The target is an HTH crp-type domain-containing protein from Listeriaceae.

Target sequence: MDYLAINKLLIRDKTILQSIINSSDFQDDLLETIVVRKGDRIVQDKIQHIYIIEEGLIAKIFTHNKNIEKNICQAFLSETDVIWSNQFISDSKVSFEPLSTAVLKKIDANIFYNVLATHPFFTDVLLESLNRNEELAQLYAKQFQYELQDRILMLFEQLGTQISQQKFILPKGLDAHYIAAYCGVSRVSVNRVLRELKGINLLEKNNKGSLEFRKHKII

Starting nanobody, the first template (numbered sequentially, not by an antibody scheme): QVQLVESGGGVVQPGRSLRLSCAASGFLFEFYIMGWYRQAPGKQRELVASINGDGSSTNYADSVKGRFTISRDNSKNTMYLQMNSLKPEDTAVYYCAKLPLLRPLRPDYWGQGTQVTVSS

A model of the two together, with the target as the first chain:
Amino acid sequence: MDYLAINKLLIRDKTILQSIINSSDFQDDLLETIVVRKGDRIVQDKIQHIYIIEEGLIAKIFTHNKNIEKNICQAFLSETDVIWSNQFISDSKVSFEPLSTAVLKKIDANIFYNVLATHPFFTDVLLESLNRNEELAQLYAKQFQYELQDRILMLFEQLGTQISQQKFILPKGLDAHYIAAYCGVSRVSVNRVLRELKGINLLEKNNKGSLEFRKHKII
Amino acid sequence: QVQLVESGGGVVQPGRSLRLSCAASGFLFEFYIMGWYRQAPGKQRELVASINGDGSSTNYADSVKGRFTISRDNSKNTMYLQMNSLKPEDTAVYYCAKLPLLRPLRPDYWGQGTQVTVSS
């Protein structure tokens, strides 16, 4: 592997895969742009696909067939994350749900793997994806070292977009349902914490209707 | 589990200095107001100093203003109390405390304490 060449690719793009896709010699007509909305689900059909997140936030959900309150959200996927075809379990209790409107690139998995298999950085793309999956798994597991209030604060810092030294804007569609599914608790418990945070002005709606999170109290 | 572990106590002569440390774990340290309290024999536990999550806001008891300095290092999950110009009346067990985000504004977790003795 030539790490200097990889570093040059990453000057303009956040990931090695993005650099390959954005290169002038990539056949971009292999990628279909799709828009998915809250309430849609990203599932495999008879043709396996890979999805690349261009915009928005997607929850990886392990579904409980009879009780939606027992769904588990293992991870939240954002811009540049990839839903590889092998992340769909064949007995298929896994789904991917947009929290709000999201934009994805979609491609036939066999075509995409064949194109990547000939690329000199193919191994680096696979390692990049594996490292990202490990990071998300560690974040999920580490939360259970903390009480619920702190799990929610960790999640807000993870998913929030920083707009000032102390303030974050939370992603649209991040509600008690998804927070509860990630934290492994009831929606009632999450709503109690959210009310408490609002009561002390660490969580508030801004003038555009978005939720803002403030990290520190003043004493 | 929330744990608060104090260190740095000891026996010192009047006018000398000590630095107390409190190692914290089991909670998101940087989000919480932390405090130092002390309890002399036969007296009630009293606030010595408090500090907010990023250290931008501090509060001190009148008896220690100008002599004690509270600080924190969020990268090490540690709070400090620099105690200068120590007096015999500063003799007490010193406790690290975590305040909850919500009311009441009283500590919800305490360390086991470290003894500070100021005597000739």
């Amino acid at each position: 592997m030539d790490y200097l060449a990889i570093n040059k690719l990453l000057i303009r793009d956040k990931t090695i895969l993005q650099s390959i896709i954005n290169s002038s010699d990539f056949q971009d007509d292999l990628l279909e742009t799709i828009v998915v909305r809250k309430g849609d689900r990203i599932v495999q059909d008879k043709i396996q696909h890979i999805y690349i997140i261009e915009e928005g936030l997607i929850a990886k959900i392990f579904t409980h067939n009879k009780n939606i309150e027992k769904n588990i959200c293992q991870a939240f996927l954002s811009e540049t994350d990839v839903i590889w075809s092998n992340q769909f379990i064949s007995d298929s209790k896994v789904s991917f749900e947009p929290l709000s409107t999201a934009v994805l690139k979609k491609i036939d998995a066999n075509i995409f793997y064949n194109v990547l298999a000939t690329h000199p950085f193919f191994t680096d793309v696979l390692l990049e994806s594996l490292n990202r999956n490990e990071e998300l798994a560690q974040l999920y597991a580490k939360q259970f070292q903390y009480e619920l209030q702190d799990r929610i604060l960790m999640l807000f810092e993870q998913l929030g977009t920083q707009i000032s030294q102390q303030k974050f804007i939370l992603p649209k569609g991040l509600d008690a349902h998804y927070i509860a599914a990630y934290c492994g608790v009831s929606r009632v418990s999450v709503n109690r914490v959210l009310r408490e945070l609002k009561g002390i002005n660490l969580l508030e709606k801004n003038n555009k209707g978005s939720l803002e999170f403030r990290k520190h109290k003043i004493i | 589990q929330v744990q608060l572990v104090e260190s740095g106590g000891g026996v010192v002569q009047p006018g000398r200095s000590l630095r107390l440390s409190c190692a914290a774990s089991g909670f998101l340290f940087e989000f919480y107001i932390m405090g130092w309290y002390r309890q002399a024999p036969g007296k009630q536990r009293e606030l010595v100093a408090s500090i907010n999550g990023d250290g931008s806001s501090t509060n001190y008891a009148d008896s220690v203003k100008g002599r004690f300095t509270i600080s924190r290092d969020n990268s090490k999950n540690t709070m400090y109390l620099q105690m200068n110009s120590l007096k015999p009346e500063d003799t007490a067990v010193y406790y690290c405390a975590k305040l909850p985000l919500l009311r009441p504004l009283r500590p919800d977790y305490w360390g086991q304490g470290t003894q500070v003795t100021v005597s000739s």

The structures and binding effects described here may be plausible, but all are computed rather than measured.

Q: Would swapping the template for the S57M variant improve predicted binding to the target?

A: No, it is a lateral move, and the template stays. The binder's Ser57, in CDR2, rests against target Ile219 and hydrogen-bonds to its backbone. Methionine keeps the packing but gives up the hydrogen bond, which suggests that this bond contributes little.

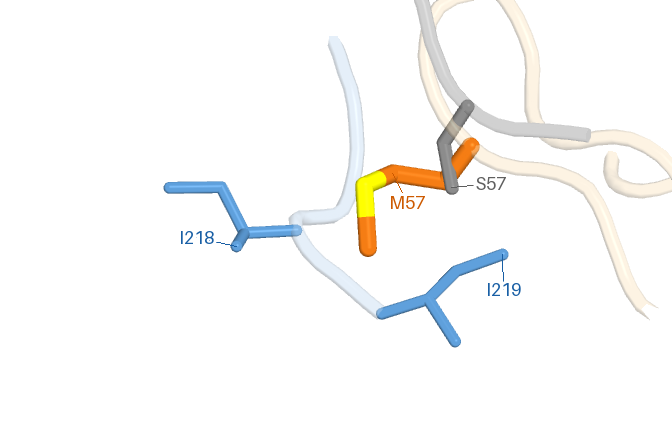
S57M beside target Ile218 and Ile219, with the old side chain in gray, the new one in orange and target residues in blue. Throughout, dashed lines are the polar contacts of just the one model drawn; some don't hold up in repeat predictions, and the text doesn't count them.

Q: What effect does S57I have on how well the binder is predicted to recognise the target?

A: Recognition looks essentially the same, so the change is set aside. The binder's Ile57 makes no lasting contact, and nearby Asn52 loses both its hydrogen bond to the backbone of target Lys217 and its packing against Ile219. These CDR2 contacts with the end of the target chain appear dispensable.

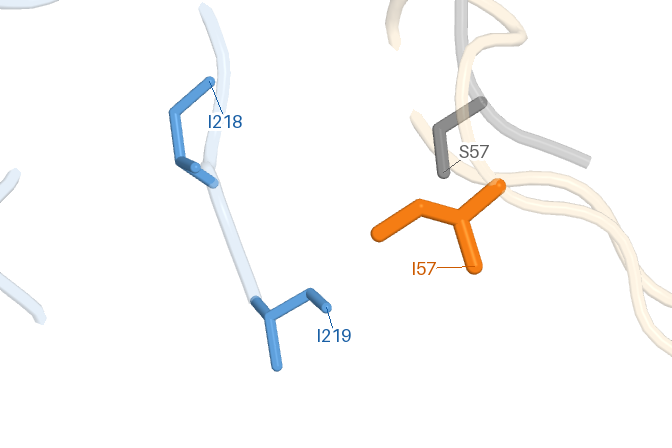
S57I, shown with target Ile218 and Ile219.

Q: Say we engineer G53E/N59D into the binder. Is the prediction a gain, a loss or no real change in binding?

A: A loss, and the template is kept. In its CDR2, Gly53 only grazes target His216, and Asn59 only grazes target Ile219. The variant cannot be placed reliably on the target. A side chain at position 53 may crowd the loop, or the added negative charge may be unwelcome, but this trial cannot separate the two changes.

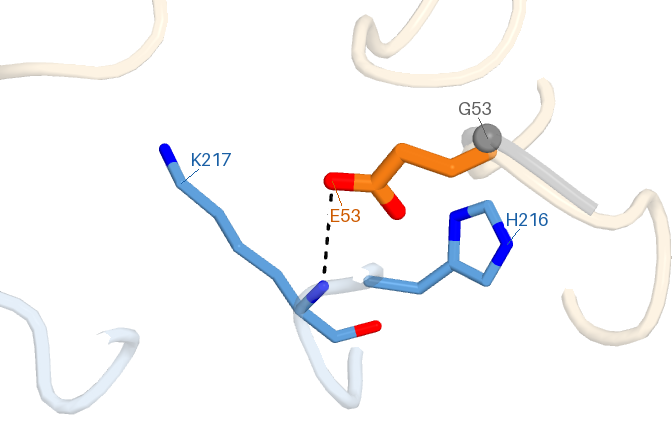
G53E, shown with target His216 and Lys217.

Q: What is the computed binding outcome of F27Y/L101Q?

A: A large reduction, so neither change is kept. The binder's Phe27, in CDR1, lightly brushes target Tyr146 and Asp150. Its Leu101, in CDR3, lies against target Gln149 and Leu202 and makes a backbone hydrogen bond to Lys217. No trustworthy complex emerges for the variant. Putting a polar amide in place of that leucine is the likelier cause, though F27Y may contribute.

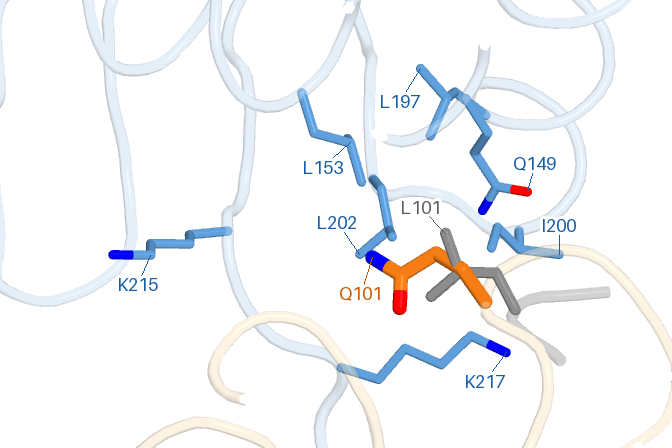
L101Q among target Gln149, Leu153, Leu197, Ile200 and Leu202.

Q: Is S50N expected to enhance or reduce affinity?

A: It is expected to do neither, and the template stands. Serine and asparagine at this CDR2 position both make only glancing contact with target Ile219. Exchanging small polar side chains at the fringe of the interface seems to matter little.

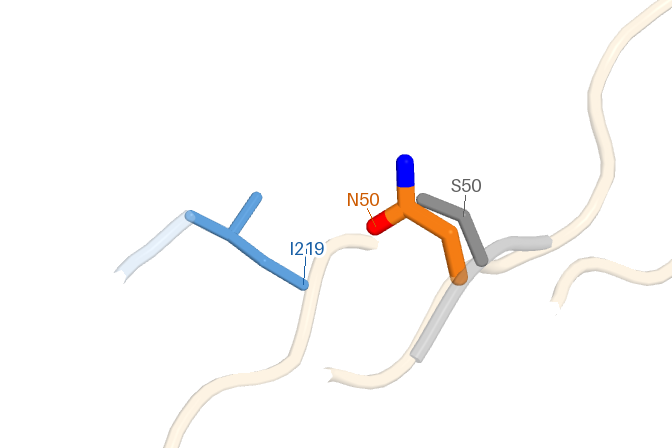
S50N, shown with target Ile219.

Q: Is the S57D variant expected to bind less well than the template?

A: No, comparable binding is predicted, and the binder keeps Ser57. Aspartate reproduces serine's packing against target Ile219 and its hydrogen bond to that residue's backbone. The added charge brings no salt bridge, which may be why nothing is gained.

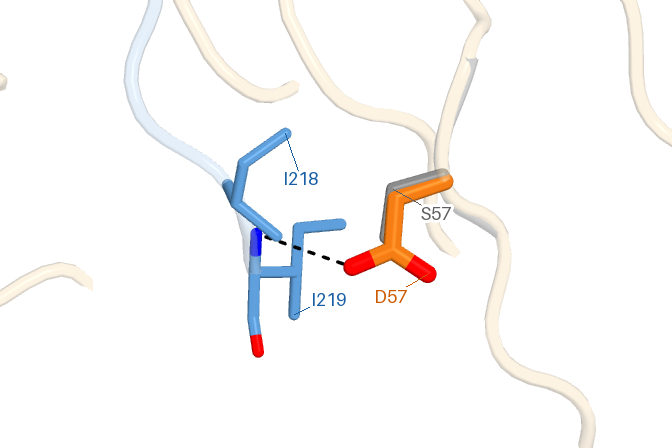
S57D beside target Ile218 and Ile219.

Q: Would replacing the template with the G53K variant improve modelled binding?

A: No, it is a major setback, and the change is dropped. The binder's Gly53 scarcely meets target His216, yet with lysine there the binding arrangement becomes uncertain. Variants with either charge at this position fare worse, so the loop may need glycine's small size or backbone freedom. Repulsion from target Lys215 and Lys217 could add to lysine's cost.

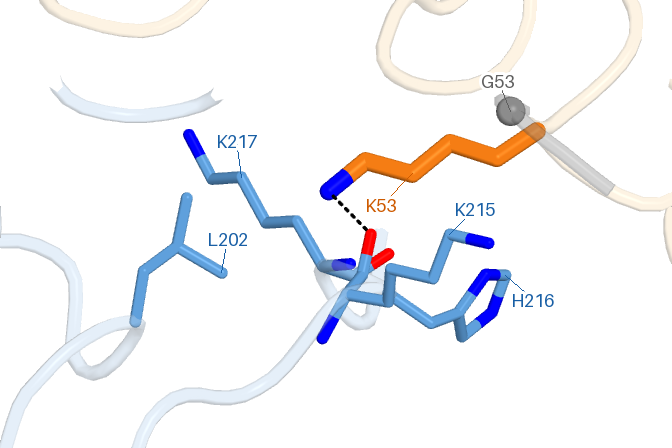
G53K near target Leu202, Lys215, His216 and Lys217.

Q: How does L101E affect predicted recognition of the target?

A: Recognition suffers badly, and the template is retained. The binder's Leu101 contacts target Gln149 and Leu202, whereas the glutamate variant has no dependable placement. A carboxylate is costly to remove from water, and probably suits these largely nonpolar surroundings poorly. This single change also supports the suspicion about L101Q.

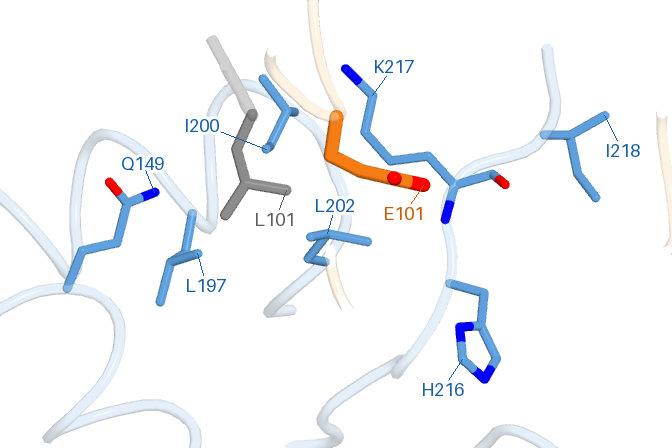
L101E laid onto the template's pose, with target Gln149, Leu197, Ile200, Leu202 and Lys217.

Q: Suppose R103I goes into the binder. Should we expect a gain, a loss or no real change in binding?

A: No real change is expected, so arginine stays. The binder's Arg103, in CDR3, sits close to the like-charged target Lys217. Isoleucine removes that pairing but finds no steady contact of its own. Any repulsion is presumably mild, as it often is between flexible side chains in water.

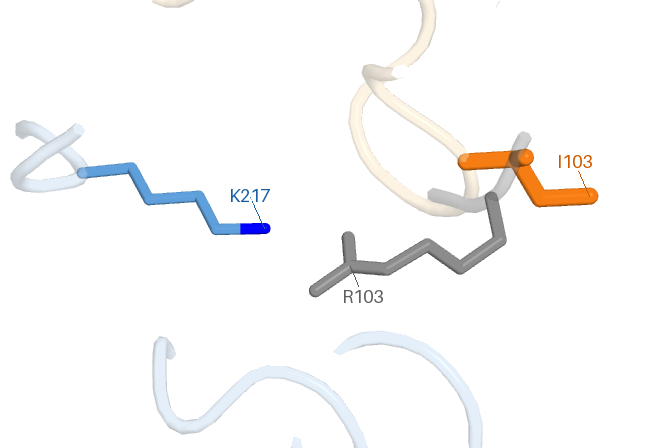
R103I, shown with target Lys217.

Q: What is the predicted binding outcome of L102F?

A: An improvement, and this variant becomes the template. In CDR3, Leu102 leans on target Glu196 and Ile200. Phenylalanine keeps both and also reaches target Gln149 and Leu197, so the larger ring probably covers this helical surface more fully. Elsewhere, binder Leu101 gains contact with target Ile200, while binder Ser57 loses its hydrogen bond to the backbone of target Ile219.

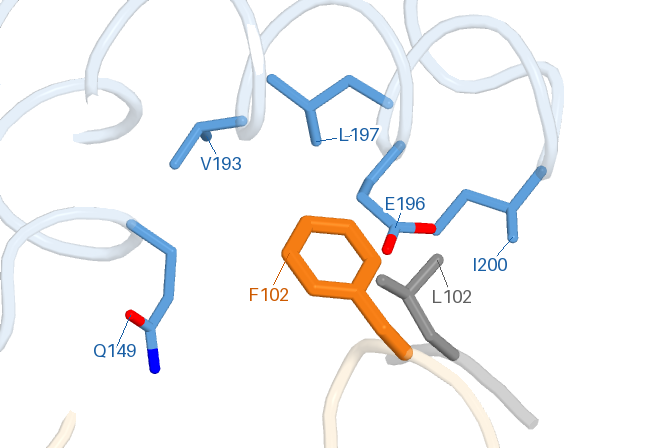
L102F among target Gln149, Val193, Glu196, Leu197 and Ile200.

Q: Is L101F expected to raise or lower affinity?

A: It is expected to lower it, and leucine stays. The template's Leu101 sits against target Gln149 and Ile200. Phenylalanine leaves Gln149 but touches target Leu153, Leu197, Ile200 and Leu202, and the backbone hydrogen bond to Lys217 survives. These broader contacts do not explain the decline, though the ring may be too bulky to fit comfortably.

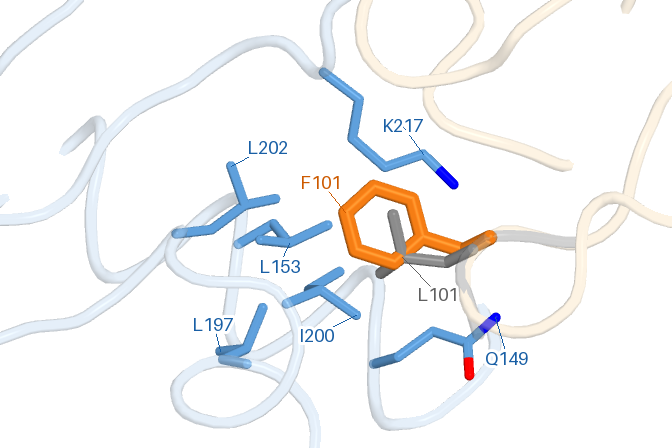
L101F among target Gln149, Leu153, Leu197, Ile200, Leu202 and Lys217.

Q: Is the L28S/S50I variant expected to bind less well than the template?

A: Yes, much weaker binding is predicted, and both changes are discarded. In CDR1, Leu28 nestles against target Tyr146, Asp150, Leu153 and Met154, with a backbone hydrogen bond to Asp150. Binder Ser50 has no stable contact. The variant yields no convincing complex, plausibly because serine cannot replace leucine's nonpolar bulk, although harm from S50I cannot be excluded.

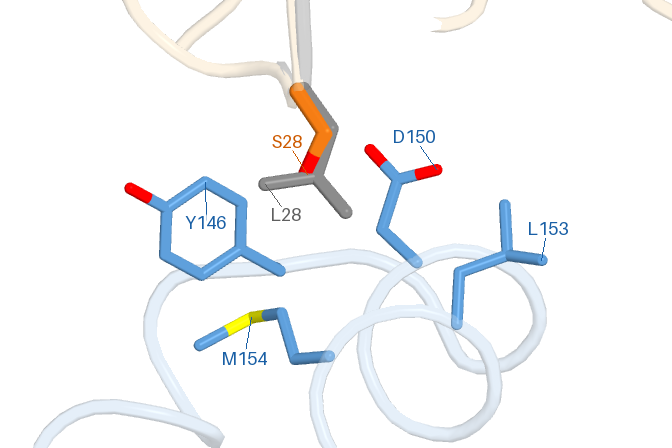
L28S laid onto the template's pose, with target Tyr146, Asp150, Leu153 and Met154.

Q: Would trading the template for the Y32V variant improve predicted binding?

A: No, it is a severe setback, so tyrosine remains. The binder's Tyr32, in CDR1, both presses against target Asp150 and hydrogen-bonds to it. With valine, the binder's position on the target is unresolved. Valine is short and has no hydroxyl, so it probably can do neither job.

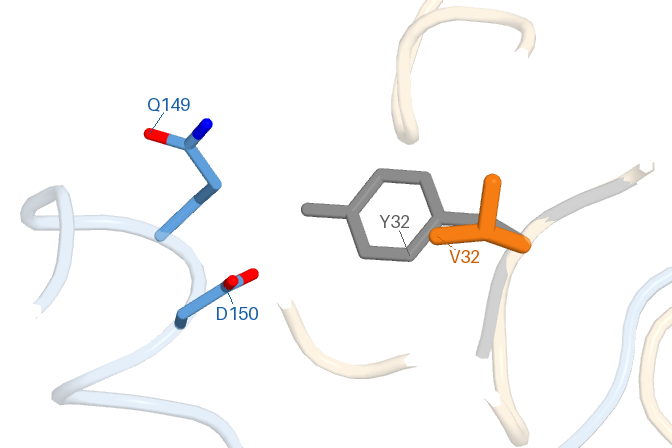
Y32V laid onto the template's pose, with target Gln149 and Asp150.

Q: What does L101V do to modelled recognition of the target?

A: Recognition suffers greatly, and the template stays. The binder's Leu101 reaches target Gln149 and Ile200, while the valine variant cannot be positioned with confidence. Valine is nonpolar too, but shorter and branched nearer the backbone. Together with the glutamine, glutamate and phenylalanine trials, this suggests that the site needs leucine's length and shape as well as its hydrophobicity.

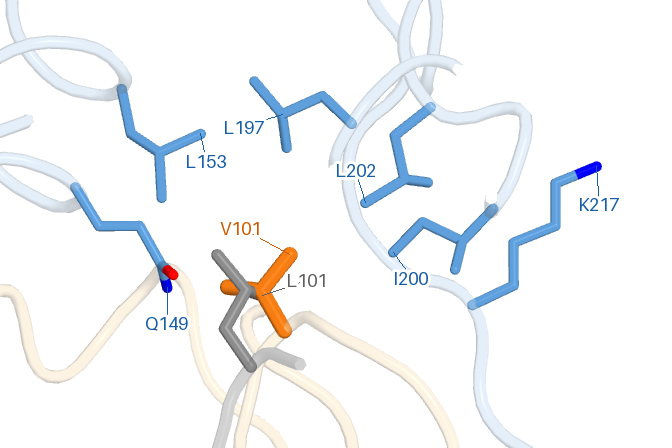
L101V among target Gln149, Leu153, Leu197, Ile200, Leu202 and Lys217.

Q: Say we build D54L into the binder. Is the computed result a gain, a loss or no real change in binding?

A: No real change, and aspartate is retained. In CDR2, Asp54 hydrogen-bonds to target Gln166 and rests on His216. Leucine preserves only the His216 contact, so neither the charge nor the hydrogen bond appears essential.

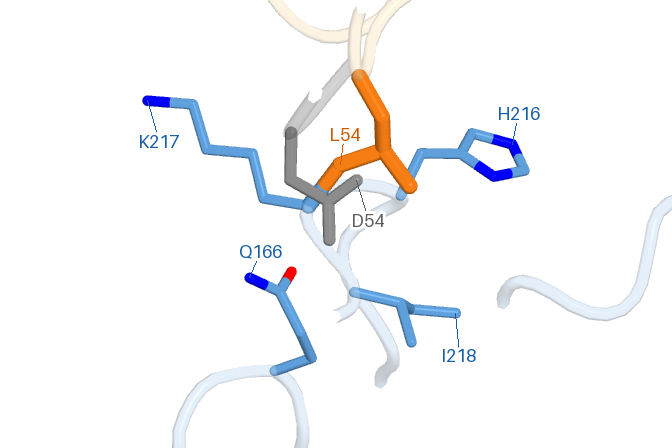
D54L beside target Gln166, His216, Lys217 and Ile218.

Q: What binding outcome is predicted for L105N?

A: An improvement, and the change joins L102F in the template. Both leucine and asparagine at this CDR3 position merely skim target Lys217, so the local contacts do not explain it. Elsewhere, binder Ile33 gains packing against target Lys217, binder Ser57 recovers its hydrogen bond to the backbone of target Ile219, and binder Leu101 loses contact with target Ile200. An indirect effect on loop shape is possible.

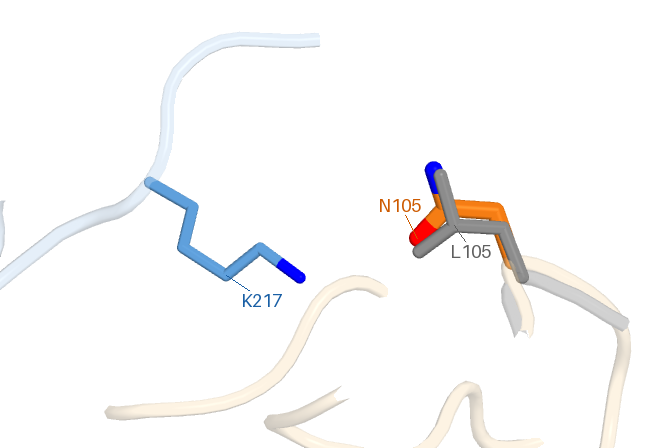
L105N, shown with target Lys217.

Q: Is S56H/S57L expected to be affinity-enhancing or affinity-reducing?

A: It is expected to be enhancing, and both CDR2 changes enter the template. The binder's Ser56 faintly touches target Gln166 and Ile218, whereas His56 has no steady partner. Binder Leu57 only brushes target Ile219, giving up serine's packing and hydrogen bond.

Farther away, binder Gln1 gains a backbone-to-backbone hydrogen bond with target Gln145, and binder Phe31 meets target Leu202. Binder Leu28 exchanges target Tyr146 for Leu153, while binder Glu30 loses its packing against target Lys215 and its backbone hydrogen bond to His216. The benefit may come from this resettling of the interface, and neither change can be credited alone.

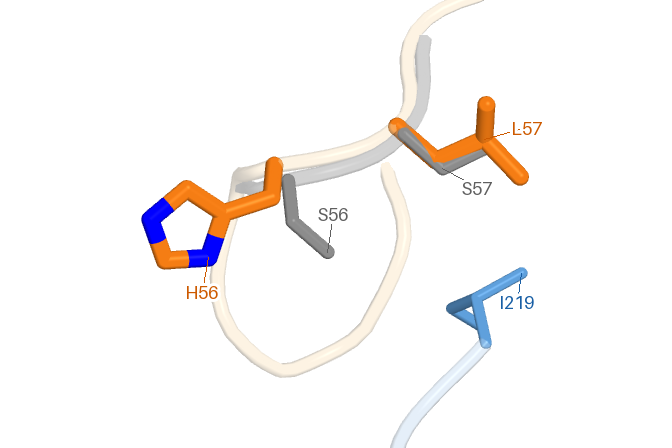
S56H/S57L near target Ile219, with the earlier binder laid onto the variant's pose.

Q: Would the D54E/F102K variant be expected to bind less well than the template?

A: Yes, far weaker binding is predicted, and neither change is adopted. The binder's Phe102 covers target Gln149, Glu196, Leu197 and Ile200, but lysine holds none of them. Binder Glu54 packs against target Gln166 and His216 and hydrogen-bonds to Gln166, where the template's Asp54 hardly engages the target.

The contact shifts at binder Gln1, Glu30 and Phe31 from the previous trial reverse, binder Leu28 regains target Tyr146, and binder Arg103 loses a salt bridge that it makes with target Glu196 in the template. Losing the aromatic ring probably outweighs the added CDR2 contacts, although the two changes are not tested separately.

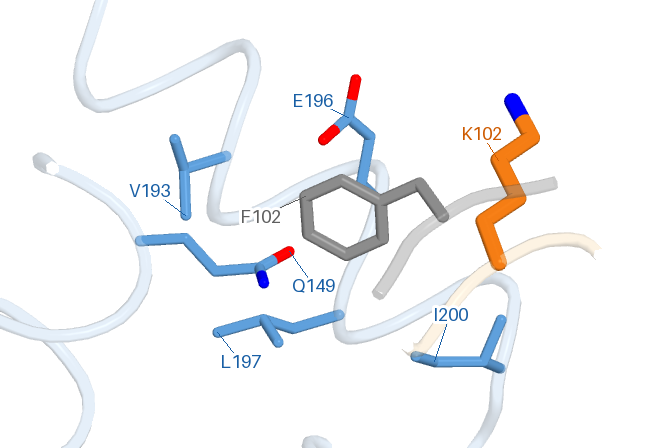
F102K among target Gln149, Val193, Glu196, Leu197 and Ile200.

The best design of the series carries S56H/S57L/L102F/L105N and is predicted to bind far better than the starting nanobody.

Its sequence: QVQLVESGGGVVQPGRSLRLSCAASGFLFEFYIMGWYRQAPGKQRELVASINGDGHLTNYADSVKGRFTISRDNSKNTMYLQMNSLKPEDTAVYYCAKLPLFRPNRPDYWGQGTQVTVSS

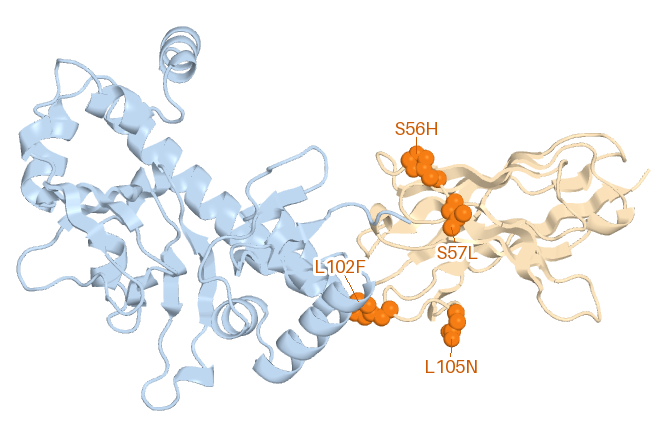
The whole final complex, with the target in pale blue, the binder in pale orange and the side chains that differ from the start as orange spheres.

Against this target, the predictions favor an interface carried by CDR1 and CDR3. In CDR1, that means a nonpolar Leu28 against target Asp150, Leu153 and Met154, and Tyr32 hydrogen-bonding to target Gln149 and Asp150. In CDR3, it means leucine specifically at 101, against target Gln149 and Ile200, and the larger aromatic Phe102 across target Gln149, Glu196, Leu197 and Ile200. Binder Phe31, lying on target Leu153, Leu202, Phe213 and Lys215, and binder Tyr109, hydrogen-bonded to target Glu147, also take part, though neither is varied.

Around that core, the predictions favor a polar Asn105 and the His56/Leu57 pair in the binder, apparently for indirect reasons, and they tolerate the single changes tried at 50, 54, 57 and 103. They argue against a polar, charged, shorter or bulkier residue at 101, a small aliphatic one at 32 and a long charged one in place of Gly53. On the less certain evidence of paired changes, they also disfavor serine at 28 and lysine at 102.